# Shaping a minibinder for KhpA

One leucine, on a helix beside two alanines, anchored a greasy patch on KhpA, an RNA-binding protein from Bacillota. More leucines lined another helix, with polar side chains around the rim.

The target sequence: MNEPVPSGARALLVLLLSNLVDHPDAVRVLEQERSGAVIFRVSVHPEDVGKVVGRGGRIVKAIRNLVRAAASQEGRRAMVEVGSP

The starting 94-residue minibinder: EEEEEEDFDDDLDDEAVRELLNAEDDEVLELIRRVFNRPLPNGTPSDPRVVRLRERYAELVRRVFRFFRDQGRGEIGRRQLRDFLRMLKERLRQ

A model of the two together, with the target as the first chain:
């Protein structure tokens, strides 16, 4: 067993973002390993930032919960950060 | 019982989530459509553009639901599914 399998959690995150933003071609997800966890750093078109975060952070919280659940099924801890490049 | 101060629709969303978690694959899309096709409180008729967006979101929910089932180790959690549905309903209000 030695195949590099893309994170299912990353694929889920891309799916969610691509359906929530107006500029899916600008969606970038960078993956960083830190202390046994993975951090997904999300960058979207500036016009889409509010659409991803939502009022009071409610949308990004829902996204984090789903991605965390997907990563947990893979035995990984995941965090999602929405930020600038 | 949990605290439900959000709104009165929380019970209906919880029932819809329970039905979805028990649904056969051919029932899932219809159940999701019921979540999104409920009448607006003011009796506003369905805008065709909103109908199209509801259909897109229903398909998105179906894909997410299948994603967790295809992992083979469990299903999307009841809480996560509820929060996801609420998020999409919030988006539809725009």
């Amino acid at each position: 067993m030695n195949e590099p399998v893309p994170s299912g959690a990353r694929a889920l995150l891309v799916l969610l973002l691509s359906n929530l933003v107006d500029h899916p071609d600008a969606v970038r997800v960078l993956e960083q390993e830190r202390s046994g966890a993975v951090i997904f750093r999300v960058s979207v078109h500036p016009e889409d930032v509010g659409k991803v975060v939502g009022r009071g952070g409610r949308i990004v919280k829902a996204i984090r919960n789903l991605v965390r659940a997907a990563a947990s099924q893979e035995g990984r801890r995941a965090m999602v950060e929405v930020g600038s490049p | 019982e949990e605290e439900e101060e959000e709104d009165f629709d929380d019970d209906l969303d919880d029932e819809a989530v329970r039905e979805l978690l028990n649904a056969e694959d051919d029932e899932v899309l219809e159940l999701i459509r019921r979540v999104f096709n409920r009448p607006l409180p003011n009796g506003t008729p369905s805008d065709p553009r909103v109908v199209r967006l509801r259909e897109r979101y229903a398909e998105l929910v179906r894909r997410v639901f299948r994603f967790f089932r295809d992992q083979g180790r469990g299903e999307i959690g009841r809480r996560q599914l509820r929060d996801f549905l609420r998020m999409l309903k919030e988006r539809l209000r725009q």

Every structure and binding outcome here was computed, not measured.

That leucine was the target's Leu66, which the binder approached with helices 4 and 5. Each design below added swaps to the template, the best binder so far. Swaps always name binder residues.

## p.Leu60Gln and p.Arg73Lys

Relative to the starting template, this pair was predicted to bind far worse. Leu60, on helix 4, had rested against the target's Leu15 and Asn19, while the loop residue Arg73 grazed the target's Gln73. No reliable complex emerged. A polar amide may suit Leu15 poorly, though either swap could be responsible.

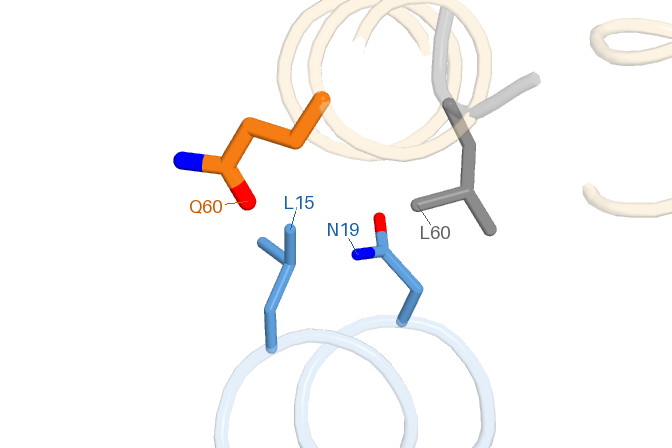
Close-up of p.Leu60Gln with the target's Leu15 and Asn19 (old side chain gray, new orange, target blue). Here and below, any dashes link polar atoms that lie close in one sampled model; the text follows the consensus of the predictions, so the two can differ.

## p.Leu60Tyr and p.Arg63Ala

Honestly, this design looked like a large step backward in prediction. Both original residues had touched the target's Leu15, and the variant's placement was uncertain. Adding a bulky ring while shortening a helix 4 neighbor plausibly spoiled that fit.

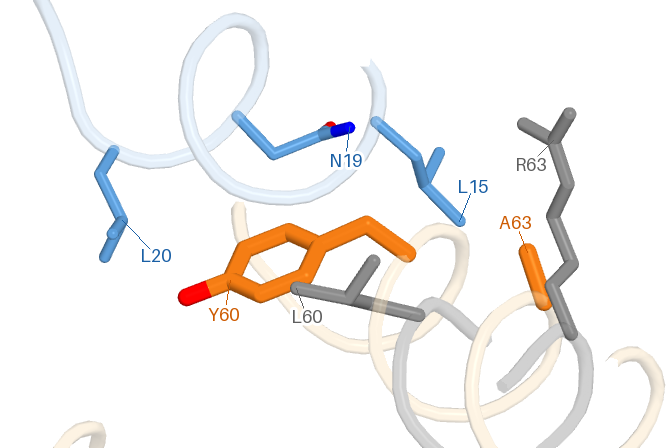
Close-up of p.Leu60Tyr and p.Arg63Ala with the target's Leu15, Asn19 and Leu20.

## p.Phe68Ile

With this swap included, the binder was expected to fall far short of the template. Phe68 had reached from helix 4 to the target's Leu12, Leu66, Ala69, Ala70 and Gln73; isoleucine gave no dependable docking. Since this swap came alone, greasiness was evidently insufficient. The ring's broad, flat shape probably mattered.

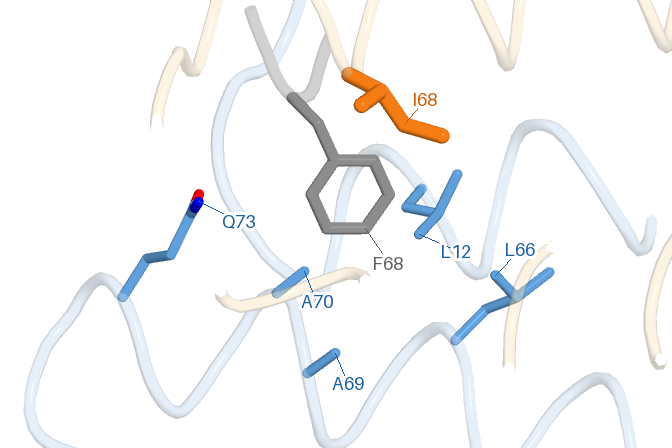
Close-up of p.Phe68Ile with the target's Leu12, Leu66, Ala69, Ala70 and Gln73.

## p.Arg73Ser and p.Arg91Tyr

Against the template, predicted binding was far worse. On helix 5, Tyr91 kept arginine's hydrogen bond to the target's Leu20 backbone and its contacts with Lys51 and Ile59, and also leaned on Leu20. Ser73 did not engage, and the binder's Phe68 and Ile76 lost the target's Gln73 and Leu66, respectively. These modest shifts did not fully explain the drop.

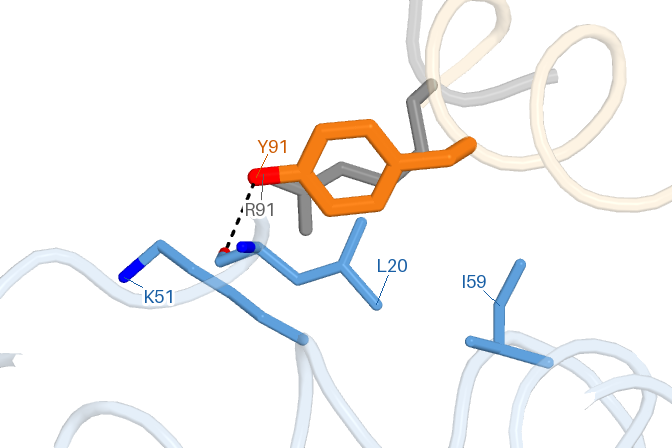
Close-up of p.Arg91Tyr with the target's Leu20, Lys51 and Ile59.

## p.Phe68Arg and p.Glu75Asp

This mutant looked like a step backward in the modelling. Arg68 held none of phenylalanine's contacts, presumably because a flexible, charged chain replaces a ring poorly on a greasy surface. Asp75, on helix 5, newly touched the target's Gln73, apparently without compensating.

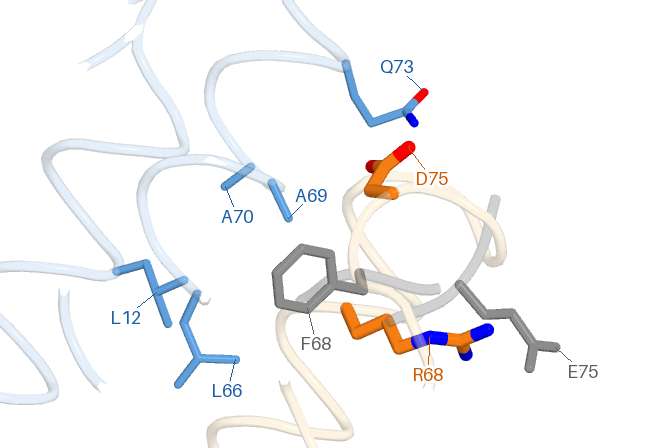
Close-up of p.Phe68Arg and p.Glu75Asp with the target's Leu12, Leu66, Ala69, Ala70 and Gln73.

## p.Phe68Leu and p.Phe84Tyr

Carrying both swaps, the binder was predicted to trail the template badly. Phe84, on helix 5, had covered the target's Leu16 and Leu66, sharing the latter with Phe68. Shrinking one ring and adding a hydroxyl to the other left no trustworthy arrangement, and the two effects could not be separated.

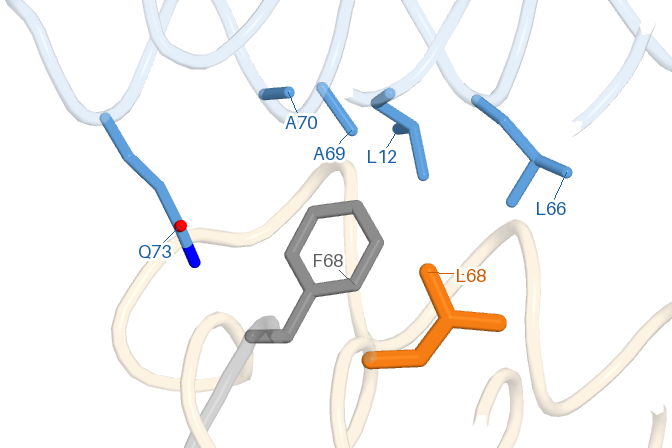
Close-up of p.Phe68Leu, laid onto the earlier design's pose, with the target's Leu12, Leu66, Ala69, Ala70 and Gln73.

## p.Arg73Gln and p.Met87Ala

Relative to the template, this pair was predicted to bind better, and it became the new template. The binder's Gln73 hydrogen-bonded to the target's Gln73, which arginine had only brushed. On helix 5, Met87 had touched the target's Leu20 and Ile59; alanine met Arg58 and Ile59.

The binder's Tyr57 and Leu60 now reached Leu20, and Leu60 also gained Leu16, so removing methionine may have made room for helix 4. Some contacts lapsed, including Arg91's hydrogen bond to Leu20, and neither swap could claim sole credit.

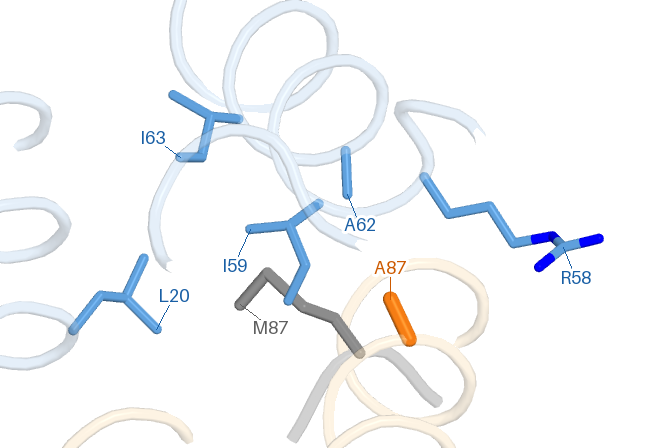
Close-up of p.Met87Ala with the target's Leu20, Arg58, Ile59, Ala62 and Ile63.

## p.Phe68Leu and p.Gln80Asn

On the computed evidence, this looked like a step backward. Leu68 only skimmed the target's Leu12, Leu66 and Ala70, again suggesting that the patch needed a ring. Shortening helix 5's Gln80 kept the target's Leu66 but lost Asn65. New hydrogen bonds from the binder's Arg56 and Arg63 did not rescue the design.

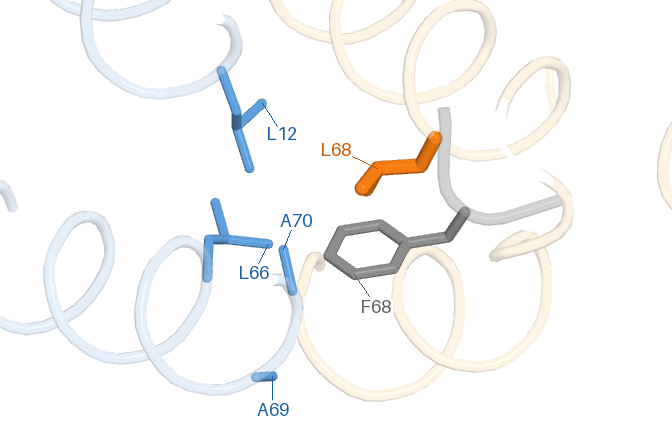
Close-up of p.Phe68Leu with the target's Leu12, Leu66, Ala69 and Ala70.

## p.Glu19Arg and p.Ile76Ala

With these swaps, the binder was expected to outbind the template, so both were kept. Position 19, on helix 2, stayed off the interface. Ile76, on helix 5, had grazed the target's Ala69, and alanine made no lasting contact. The binder's Leu81 gained the target's Leu66 while other contacts slipped. Helix 5 may have resettled, but the contacts offered no clear explanation.

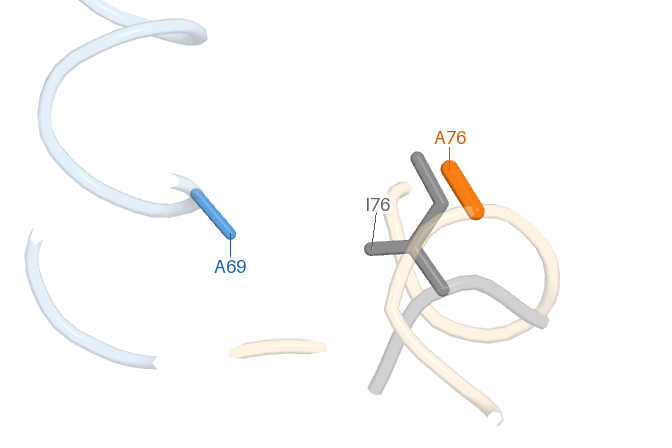
Close-up of p.Ile76Ala with the target's Ala69.

## p.Leu60Phe and p.Arg66Tyr

Compared with the template, this design had far weaker computed binding. Leu60 had spanned the target's Leu15, Leu16, Asn19 and Leu20; phenylalanine retained only Leu16 and Asn19. The binder's position 66, also on helix 4, engaged nothing either way. Its Val64 and Leu81 both lost the target's Leu66, as though the ring had propped the surfaces apart.

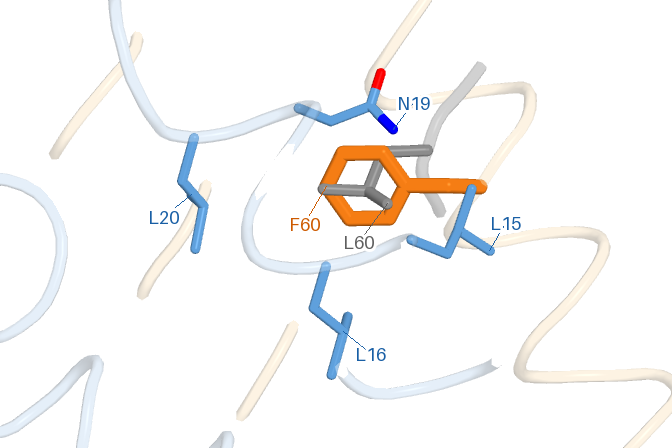
Close-up of p.Leu60Phe with the target's Leu15, Leu16, Asn19 and Leu20.

## p.Glu59Gln and p.Phe67Leu

Honestly, the prediction looked like a wash, and the template stayed. On helix 4, position 59 remained unengaged. Phe67 had lain against the target's Gly8, Leu12 and Ala70, whereas leucine just brushed Leu12 and Leu15. The binder's Leu60 and Val64 shed contacts too, so the thinner interface did not explain the tie.

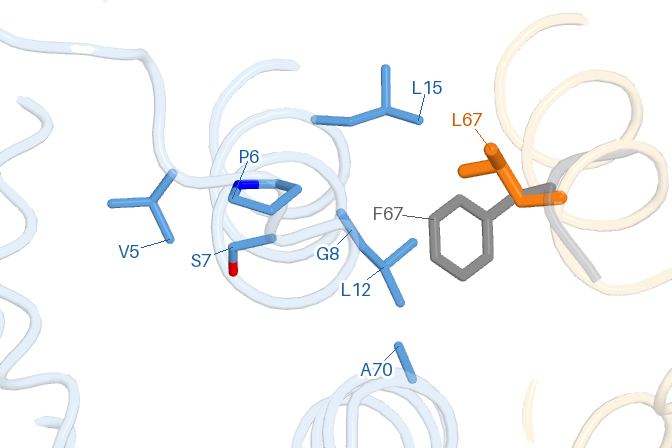
Close-up of p.Phe67Leu with the target's Val5, Pro6, Ser7, Gly8, Leu12, Leu15 and Ala70.

## p.Leu60Tyr and p.Gln71Leu

With this pair aboard, modelled binding fell far below the template's. Gln71, on helix 4, had touched the target's Gln73, and Leu60 had nestled among the target's leucines. No convincing complex formed. Every replacement for Leu60 had fared badly, suggesting a need for compact, nonpolar bulk, although each came with a second swap.

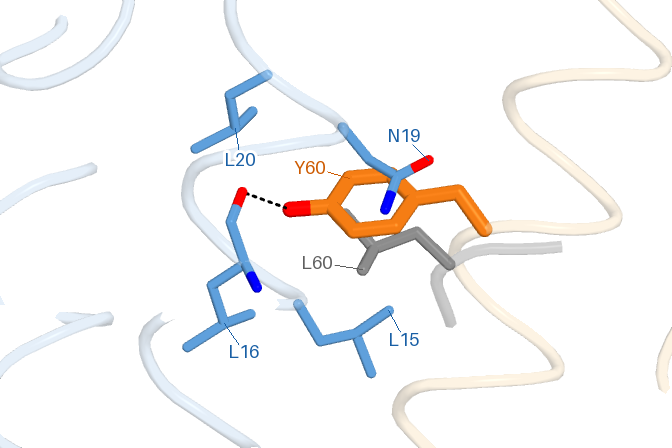
Close-up of p.Leu60Tyr with the target's Leu15, Leu16, Asn19 and Leu20.

## p.Arg62Leu and p.Leu88Phe

Relative to the template, these swaps were expected to weaken binding. Position 62, on helix 4, stayed clear of the target. On helix 5, Phe88 pressed against the target's Leu20 and Ile59, which leucine had only skimmed. However, the binder's Leu60 lost Leu20, Val64 lost Leu66 and Phe84 lost Ala62. The added bulk may have displaced more useful packing.

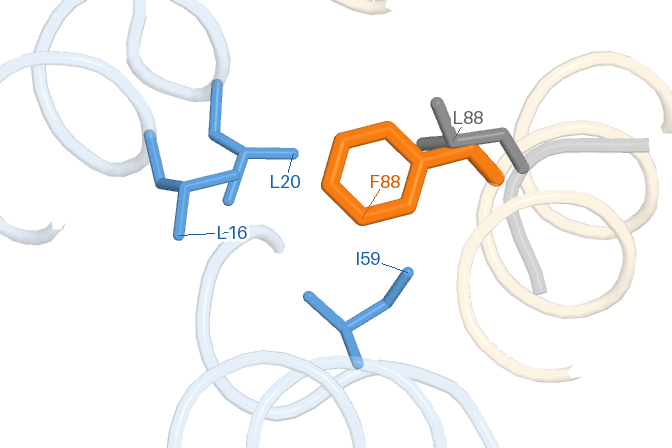
Close-up of p.Leu88Phe with the target's Leu16, Leu20 and Ile59.

## p.Gln80Ala

This mutant looked like an improvement in prediction and became the template. Glutamine had by now touched only the target's Asn65; alanine met Leu66 as well. The binder's Phe68 regained the target's Ala70, and Gln71 hydrogen-bonded to that alanine's backbone, although the two Gln73 residues parted. A small, nonpolar side chain probably let the helices sit more snugly.

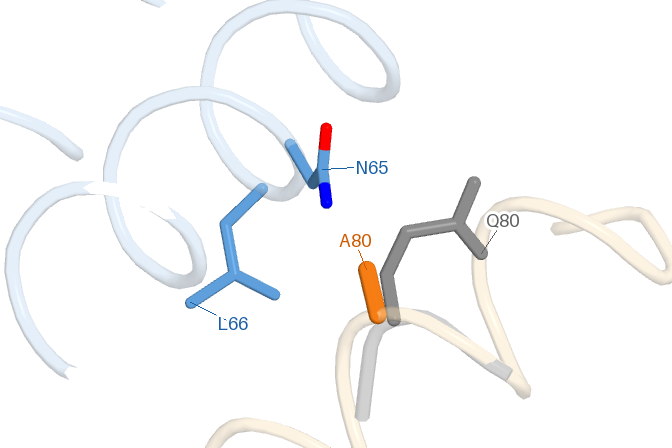
Close-up of p.Gln80Ala with the target's Asn65 and Leu66.

## p.Glu1Ser and p.Val28Ala

With both included, the binder was predicted to outbind the template, and they were carried forward. Neither the binder's first residue nor position 28, on helix 3, held the target before or after. Contacts did not explain the gain.

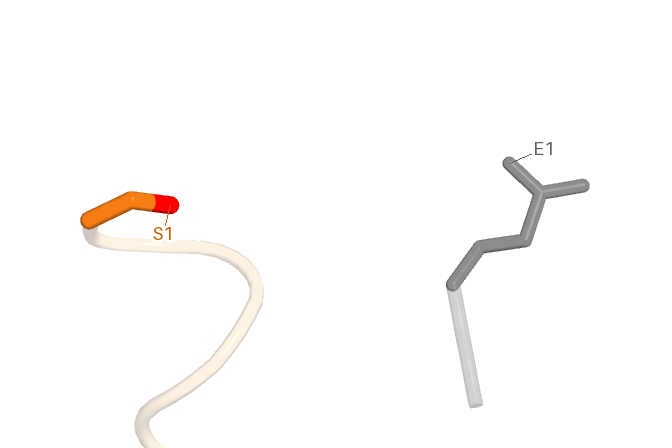
Close-up of p.Glu1Ser, with the old binder laid onto the new pose and no target residue near enough to draw.

## p.Ala80Val and p.Arg91Lys

Relative to the template, this pair was predicted to bind about the same, and it was not kept. Val80 preserved alanine's contacts with the target's Asn65 and Leu66. Arg91 had touched the target's Lys51 and Ile59 and hydrogen-bonded to the Lys51 backbone; lysine retained only Ile59. A new hydrogen bond from the binder's Gln73 to the target's Ala69 backbone may have offset the loss.

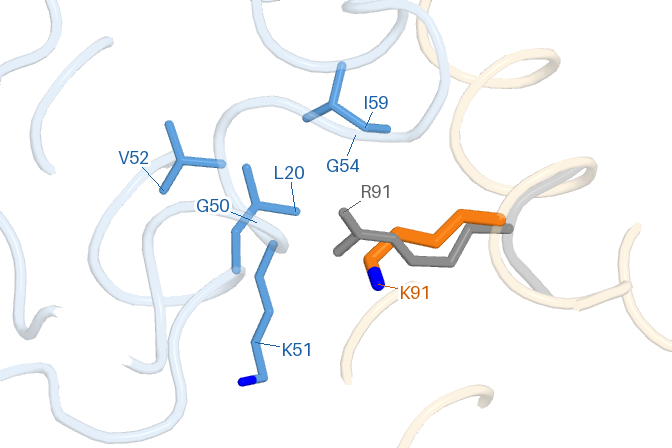
Close-up of p.Arg91Lys with the target's Leu20, Gly50, Lys51, Val52, Gly54 and Ile59.

## What the target wanted

The best design carried p.Glu1Ser, p.Glu19Arg, p.Val28Ala, p.Arg73Gln, p.Ile76Ala, p.Gln80Ala and p.Met87Ala. It was predicted to bind far better than the start, with a confidently modelled interface.

Its sequence: SEEEEEDFDDDLDDEAVRRLLNAEDDEALELIRRVFNRPLPNGTPSDPRVVRLRERYAELVRRVFRFFRDQGQGEAGRRALRDFLRALKERLRQ

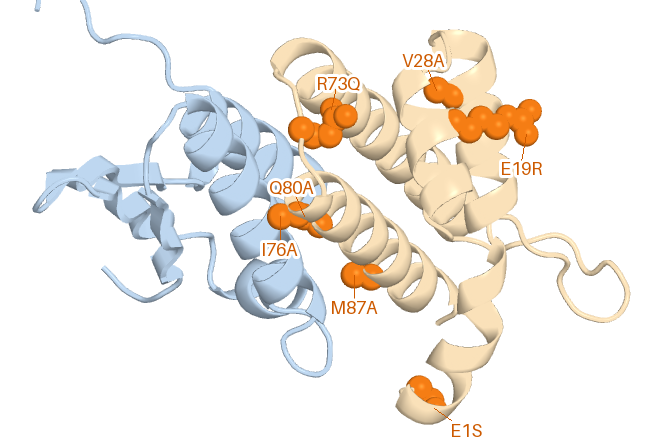
The final complex, with the target pale blue, the binder pale orange and side chains differing from the start as orange spheres.

The predictions favored a nonpolar core: the binder's Leu60 among the target's Leu15, Leu16 and Leu20, and its Phe68 across Leu12, Leu66, Ala69 and Ala70. The binder's Val64, Leu81 and Phe84 completed the cover over Leu66, while position 67 appeared to tolerate leucine.

Along helix 5 they favored small side chains, most clearly alanine at 80, with alanines at 76 and 87 supported only in pairs of swaps. At the polar rim, the binder's Arg56 formed a salt bridge with the target's Asp22, and Arg91 and Gln94 hydrogen-bonded to the Lys51 backbone and Arg55, respectively, though none was shown to be essential.

The predictions argued most firmly against replacing Phe68. Less directly, they disfavored rings or glutamine at binder position 60, and added aromatic bulk at 88 or 91.